The starting design was a 64-residue minibinder for a Chloroflexota protein with a gamma-butyrobetaine hydroxylase-like N-terminal domain. It lay across the target's strands, making contact through an N-terminal loop and two helices. All structures and outcomes here were computed, so every effect on binding is a prediction.

Target: MMNNYLVPVSFLLDEEKRQLILTWSDEHESLHNWETLRWACPCAWCAGEGGQPGMLQSRQSLTSEETTLDNLQPVGRYGLTPIWEDGHKTGIYTFEKLRAMCECDECKKNASQAERYPKR

Starting binder: NPSKRRFHAELMFLYILNLKDQGFSKKEILAKVERFMKKLRKDISEEEYEEAMKAFIEFLKNLQ

This is the structural model for those sequences.
């Protein structure tokens, strides 16, 4: 694509599959399981900051409320904040991070191949 | 299915601003917006589609 800056243009919350589907400016549809997304929350509480471990690092599991995605809000022109059923809304996921986290079959296949074989 | 769908015009407004910053003309931006809205038309009511398109056109007219 000639577009150097990919942005989401719409989203869909699939409550049955518990998936977020983002449609991007290059027409790609990225897939994000709600639980996987919550585990990846980059906020200081969840992920840690300044040498402090994040609160999710010691967790064995998350509750339904912690992993139920209610909404998304844009932050500036660079990211989205998920709004979770437990009231958590402090994680700012950059568009770049979200695009890299896509769980569709093609993106998973491409990531696995790239990680496996750096050229000798 | 309307219960699974969240149309948020705010993302489209951000897309419009992004395209303007990249130097696309208002006509080019409208064409790109229409392309995505055509895909969404199946998932939203005719009234929602028309109201959204009117809002995007008005936003483009007022954009410097």

The binder's loop ran alongside target residues 11 to 13. On its first helix, Leu11 and Tyr15 covered a largely nonpolar patch around target Val9, while Asp21 paired with target Arg77. The second helix brought Arg35 and Lys39 to target Glu27. Each mutant was compared with the parent sequence, the best design up to then.

## Mutant 1

For glutamine in place of Leu11, lysine in place of Tyr15 and phenylalanine in place of Leu17, the model expected binding to fall steeply. No reliable pose emerged. Leu11 and Tyr15 had both covered target Val9, so polar replacements plausibly spoiled a hydrophobic core.

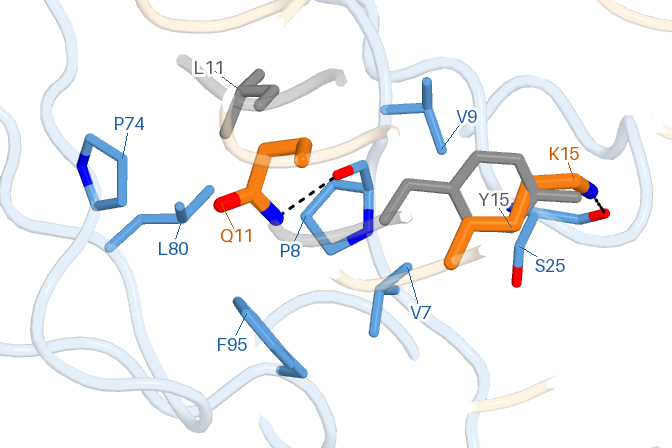
Gln11 and Lys15 near target Val9 and Pro74, with old side chains gray, new ones orange and target residues blue. In every panel, a dashed line is a polar contact in that particular model; the discussion ignores those that don't recur across predictions.

## Mutant 2

Serine in place of His8, with tyrosine in place of Phe24, seemed to leave predicted affinity higher. Ser8 still touched target Phe11 and added a backbone hydrogen bond to it, while position 24 stayed off the interface. Better pairing of loop and strand was a plausible, unisolated cause. This became the parent sequence.

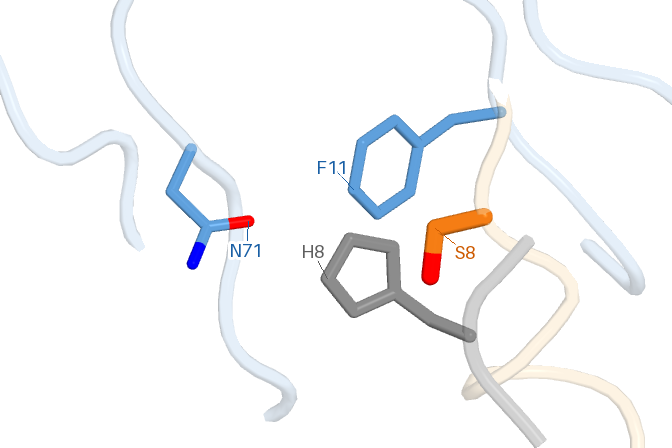
Serine in place of His8, beside target Phe11 and Asn71.

## Mutant 3

The binder with alanine in place of Arg6, phenylalanine in place of Leu17 and lysine in place of Arg35 underperformed the parent sequence in the model. Positions 17 and 35 kept their partners. Ala6, however, lost arginine's hydrogen bonds to target Asp70 and Asn71, making it the likeliest cause.

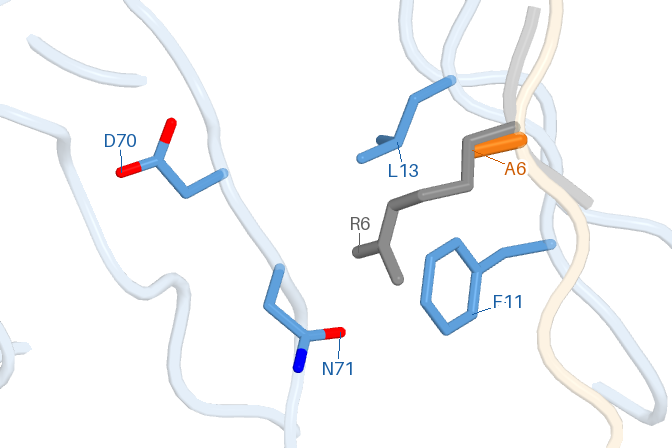
Alanine in place of Arg6, near target Leu13, Asp70 and Asn71.

## Mutant 4

Asparagine in place of Arg5 yielded a binder predicted to be looser. Arginine had rested on target Leu12 and formed a salt bridge with Asp14. The shorter, neutral asparagine only grazed the strand, and three nearby backbone hydrogen bonds disappeared, suggesting that this position influenced how the whole loop lay.

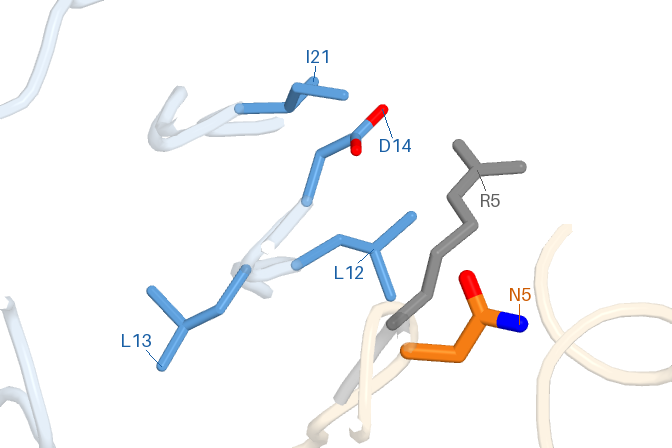
Asparagine in place of Arg5, near target Leu12 and Asp14.

## Mutant 5

With lysine in place of Ser3, arginine in place of Phe7 and histidine in place of Ser8, the modelled binder gripped about as well as before. The pose shifted: Arg7 took over the backbone bond to target Phe11, and Lys3 took over the one to Glu15. The loop apparently found an equivalent register. The parent sequence stayed.

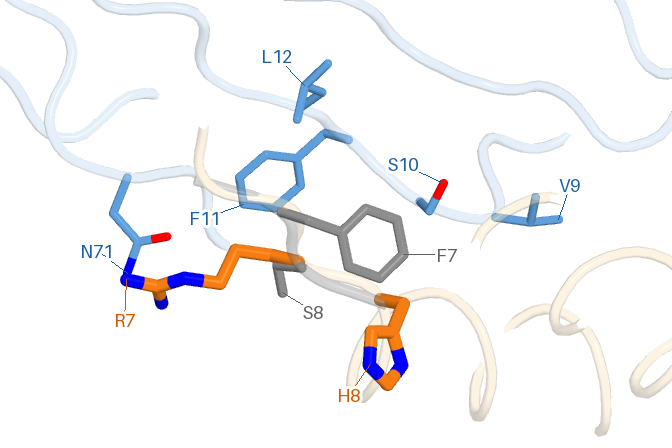
Arg7 and His8 beside target Ser10 and Phe11.

## Mutant 6

After phenylalanine was put in place of Glu10, predicted affinity was on a par with the parent sequence. Glutamate had hardly reached the target, whereas the ring lay against its Phe11, Pro74 and Leu80. Binder Tyr15 meanwhile lost target Val7. The extra packing brought no net benefit and was not kept.

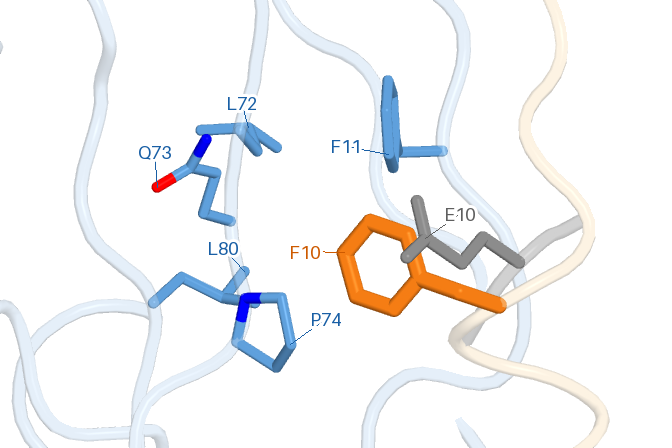
Phenylalanine in place of Glu10, against target Phe11, Pro74 and Leu80.

## Mutant 7

For glutamate in place of Leu14, the model expected binding to hold. Leucine had touched target Arg77 and Phe95; glutamate touched Pro74 and paired with Arg77. A salt bridge apparently made up for lost hydrophobic contact, and leucine stayed.

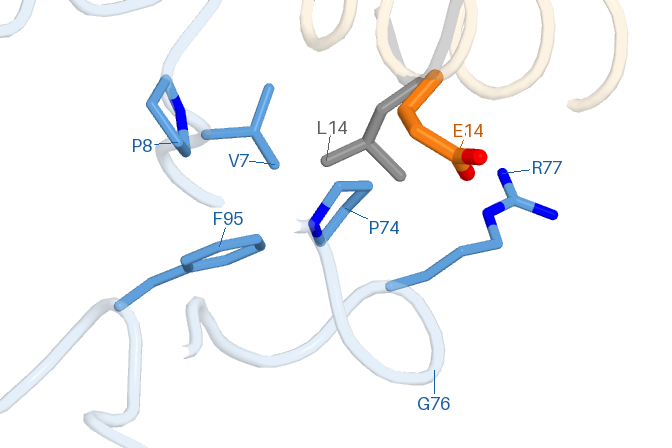
Glutamate in place of Leu14, near target Pro74, Arg77 and Phe95.

## Mutant 8

Isoleucine in place of Arg6 appeared to leave computed affinity lower. Like alanine, it kept the backbone bond to target Leu13 but could not hydrogen-bond to Asp70 or Asn71. This lone substitution suggested that arginine's long reach and polar tip mattered.

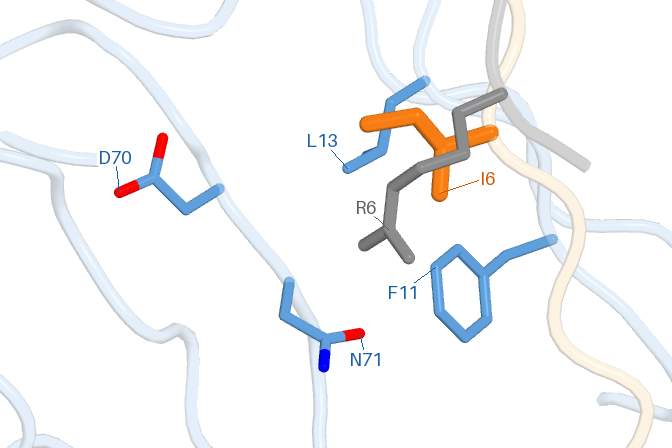
Isoleucine in place of Arg6, near target Leu13, Asp70 and Asn71.

## Mutant 9

The binder with methionine in place of Arg5 and proline in place of Ala9 was predicted to underperform the parent sequence. Met5 still touched target Leu12 and Asp14, but without the salt bridge. Binder Ser8 lost its backbone bond, perhaps because the neighbouring proline constrained the loop.

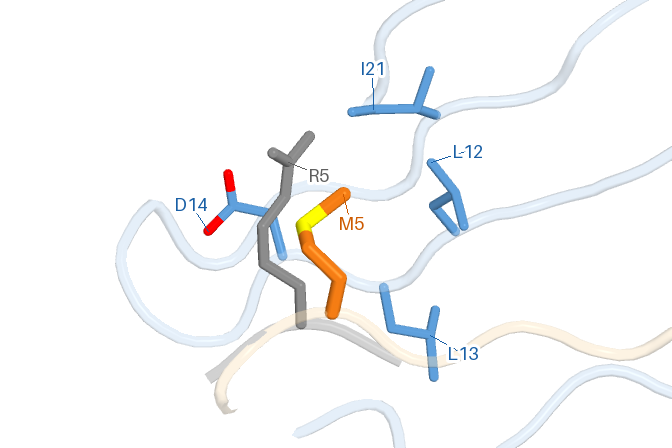
Methionine in place of Arg5, near target Leu12 and Asp14.

## Mutant 10

Tyrosine in place of Asp43 yielded a tighter binder in the model. On the second helix, aspartate had only brushed target Leu12, whereas tyrosine settled against it. An aromatic ring probably suited that nonpolar side chain better than a short, charged group did. This became the parent sequence.

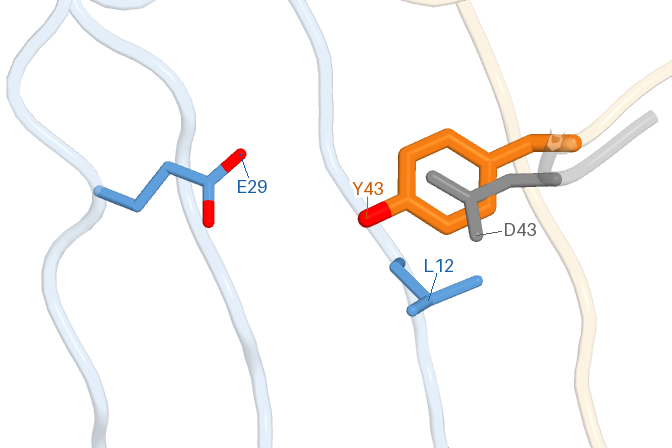
Tyrosine in place of Asp43, near target Leu12 and Glu29.

## Mutant 11

With isoleucine in place of Glu28, the predicted grip was about the same. Neither residue made lasting contact with the target, so little effect was unsurprising. Glutamate stayed.

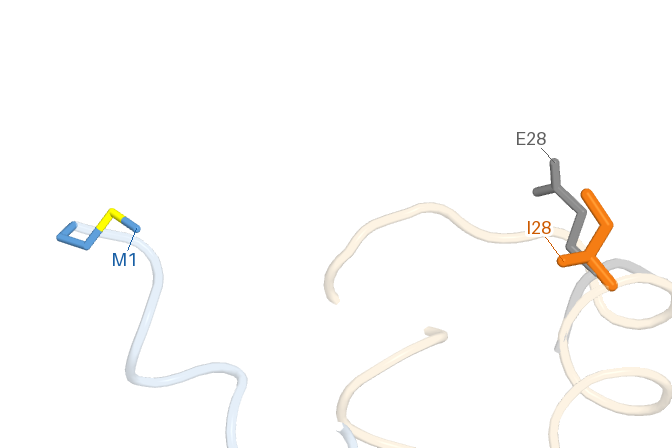
Isoleucine in place of Glu28, with target Met1.

## Mutant 12

After serine was put in place of Arg5, glutamine in place of Leu17 and arginine in place of Lys39, predicted affinity dropped. Gln17 still touched target Arg77, and Arg39 added a hydrogen bond to target Glu27. Ser5 lost target Asp14 and binder Gln22 lost target Tyr5, though no one substitution could be blamed.

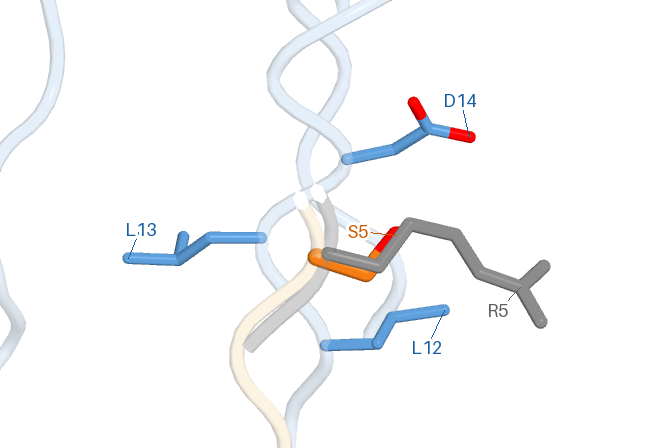
Serine in place of Arg5, near target Leu12 and Asp14.

## Mutant 13

For tyrosine in place of Ser8 and phenylalanine in place of Leu11, the model expected binding to fall. Tyr8 kept its backbone bond and reached target Leu13, while the ring at position 11 gave up target Ser10 for Leu72 and Phe95. These contacts did not explain the loss, although crowding was possible.

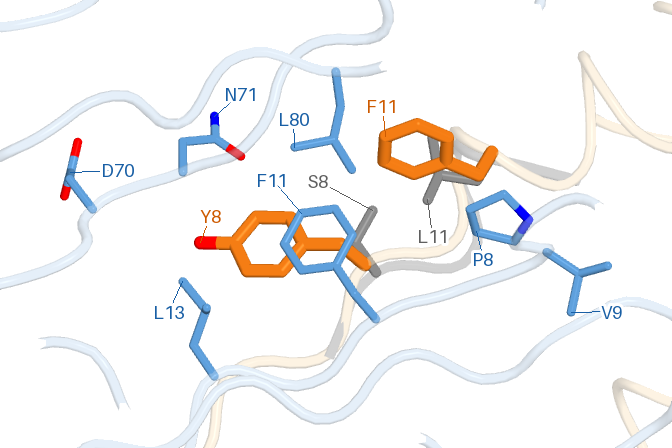
Tyr8 and Phe11 of the binder, near target Val9, Phe11 and Leu13.

## Mutant 14

Isoleucine in place of Glu10, with histidine in place of Phe36, seemed to leave predicted affinity where it was. Ile10 made little contact. His36 gave up phenylalanine's packing on target Val9, Thr23 and Glu27 but hydrogen-bonded to the backbone of Ser25, and binder Lys42 and Tyr43 engaged target Glu29. The exchange apparently balanced, and neither substitution was kept.

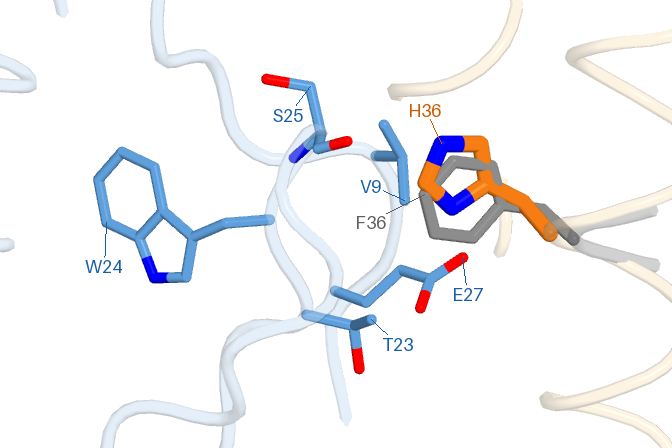
Histidine in place of Phe36, near target Thr23, Ser25 and Glu27.

## Mutant 15

The binder with tyrosine in place of Leu11 and tryptophan in place of both Tyr15 and Tyr24 fell far short of the parent sequence in the model. Positions 11 and 15 kept most partners, and 24 still had none. Yet the pose shifted and the loop lost backbone bonds to target Leu13 and Glu15, suggesting that the core could not take the added bulk.

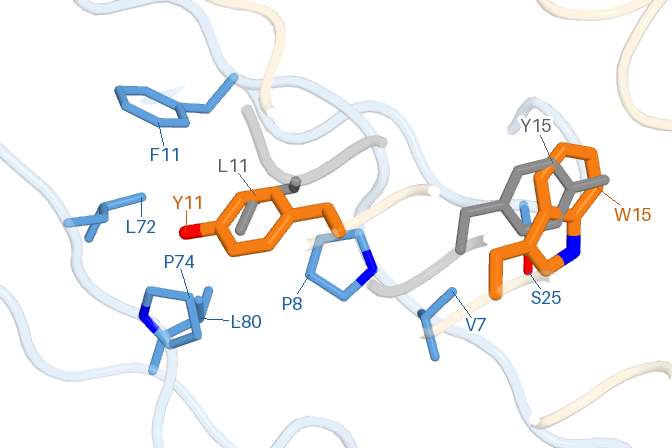
Tyr11 and Trp15 near target Val7, Pro8 and Leu80.

## Mutant 16

Phenylalanine in place of both Leu14 and Gln22 yielded a binder predicted to be weaker. Phe14 exchanged target Phe95 for Pro74, and Phe22 added target Asn4 to its contact with Tyr5. Glutamate at 14 had made a similar exchange harmlessly, but with a salt bridge to compensate. Either ring could have been responsible.

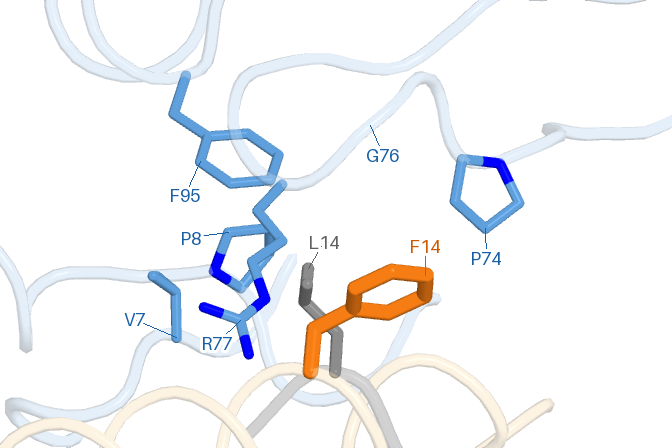
Phenylalanine in place of Leu14, near target Pro74, Arg77 and Phe95.

## Mutant 17

With tyrosine in place of Arg5 and proline in place of Gln22, the modelled binder gripped far worse. Its Tyr5 kept arginine's partners, but Pro22 lost contact with the target's Tyr5, and binder Ser8 lost its backbone bond. Proline lacks an amide hydrogen and may have disturbed the first helix.

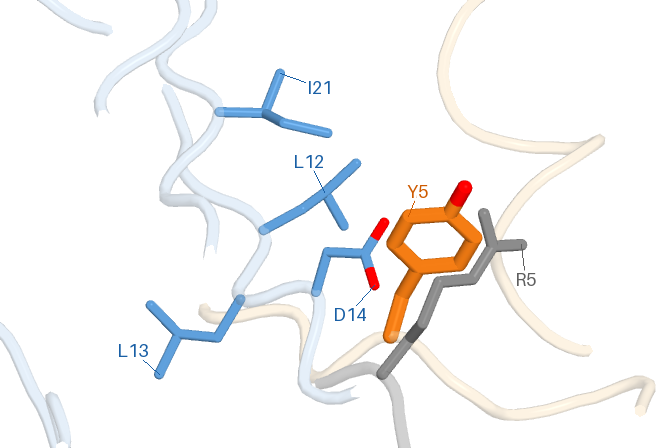
Tyrosine in place of Arg5, near target Leu12 and Asp14.

## Mutant 18

After proline was put in place of Arg5, methionine in place of Asn18 and histidine in place of Phe36, predicted affinity rose. Pro5 moved to target Phe11 and Asn71, and binder Lys4 paired with target Asp70 as Arg6 lost its bond there. Met18 touched target Val7 but, unlike asparagine, not Tyr5; His36 again bonded to target Ser25. Proline may have set a new loop path, but no substitution could be credited alone. This became the parent sequence.

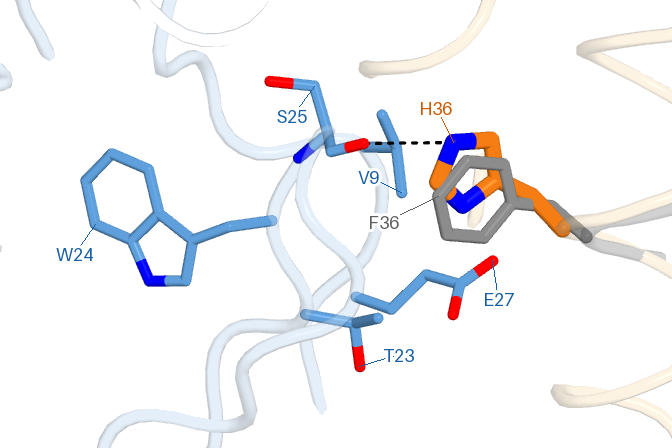
Histidine in place of Phe36, near target Val9 and Ser25.

## Mutant 19

For aspartate in place of Met18, the model expected binding to fall. Aspartate left target Val7 and only skimmed Arg77, and binder Lys4 lost its salt bridge to target Asp70. A nonpolar side chain probably suited the valine better than a charge did.

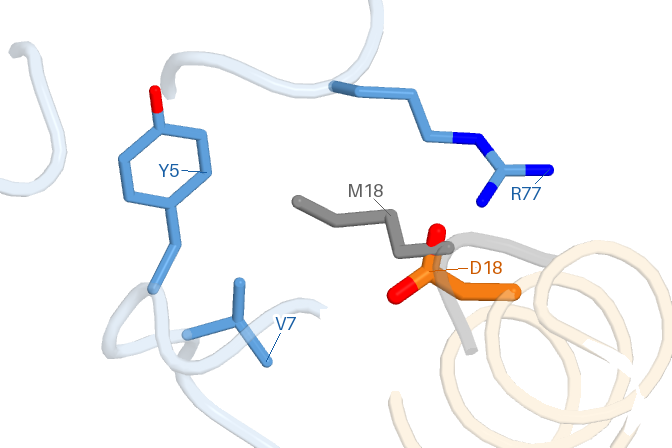
Aspartate in place of Met18, near target Val7 and Arg77.

## What the predictions favored

Mutant 18 was the best overall, predicted to bind far better than the start, with a confidently modelled interface. It carried the substitutions Pro5, Ser8, Met18, Tyr24, His36 and Tyr43.

Final binder: NPSKPRFSAELMFLYILMLKDQGYSKKEILAKVERHMKKLRKYISEEEYEEAMKAFIEFLKNLQ

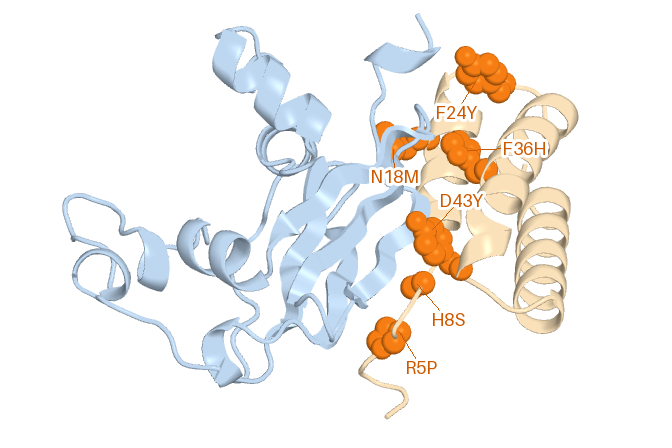
The final complex, with the target pale blue, the binder pale orange and side chains that differ from the start as orange spheres.

The predictions favored a fitted hydrophobic core, with binder Leu11 and Tyr15 over the patch around target Val9, Met18 on target Val7 and Tyr43 on target Leu12. They also favored a loop whose backbone paired with target Phe11 and Leu13, with arginine at binder position 6, a small serine at 8, and arginine or, in the final combination, proline at 5.

Complementary charges lined the edges: binder Lys4 met target Asp70 and Glu85, Asp21 met Arg77, Arg35 and Lys39 met Glu27, and Lys42 met Glu29. Binder positions 10, 14 and 36 tolerated some variety.

Mutants with polar or bulkier replacements at 11 and 15, or proline at 9 or 22, fared worse, though always alongside other changes. Isoleucine at 6 and aspartate at 18 each lowered predicted binding alone. Overall, the model favored side chains that fitted the core and kept the loop paired, and added contact by itself was not enough.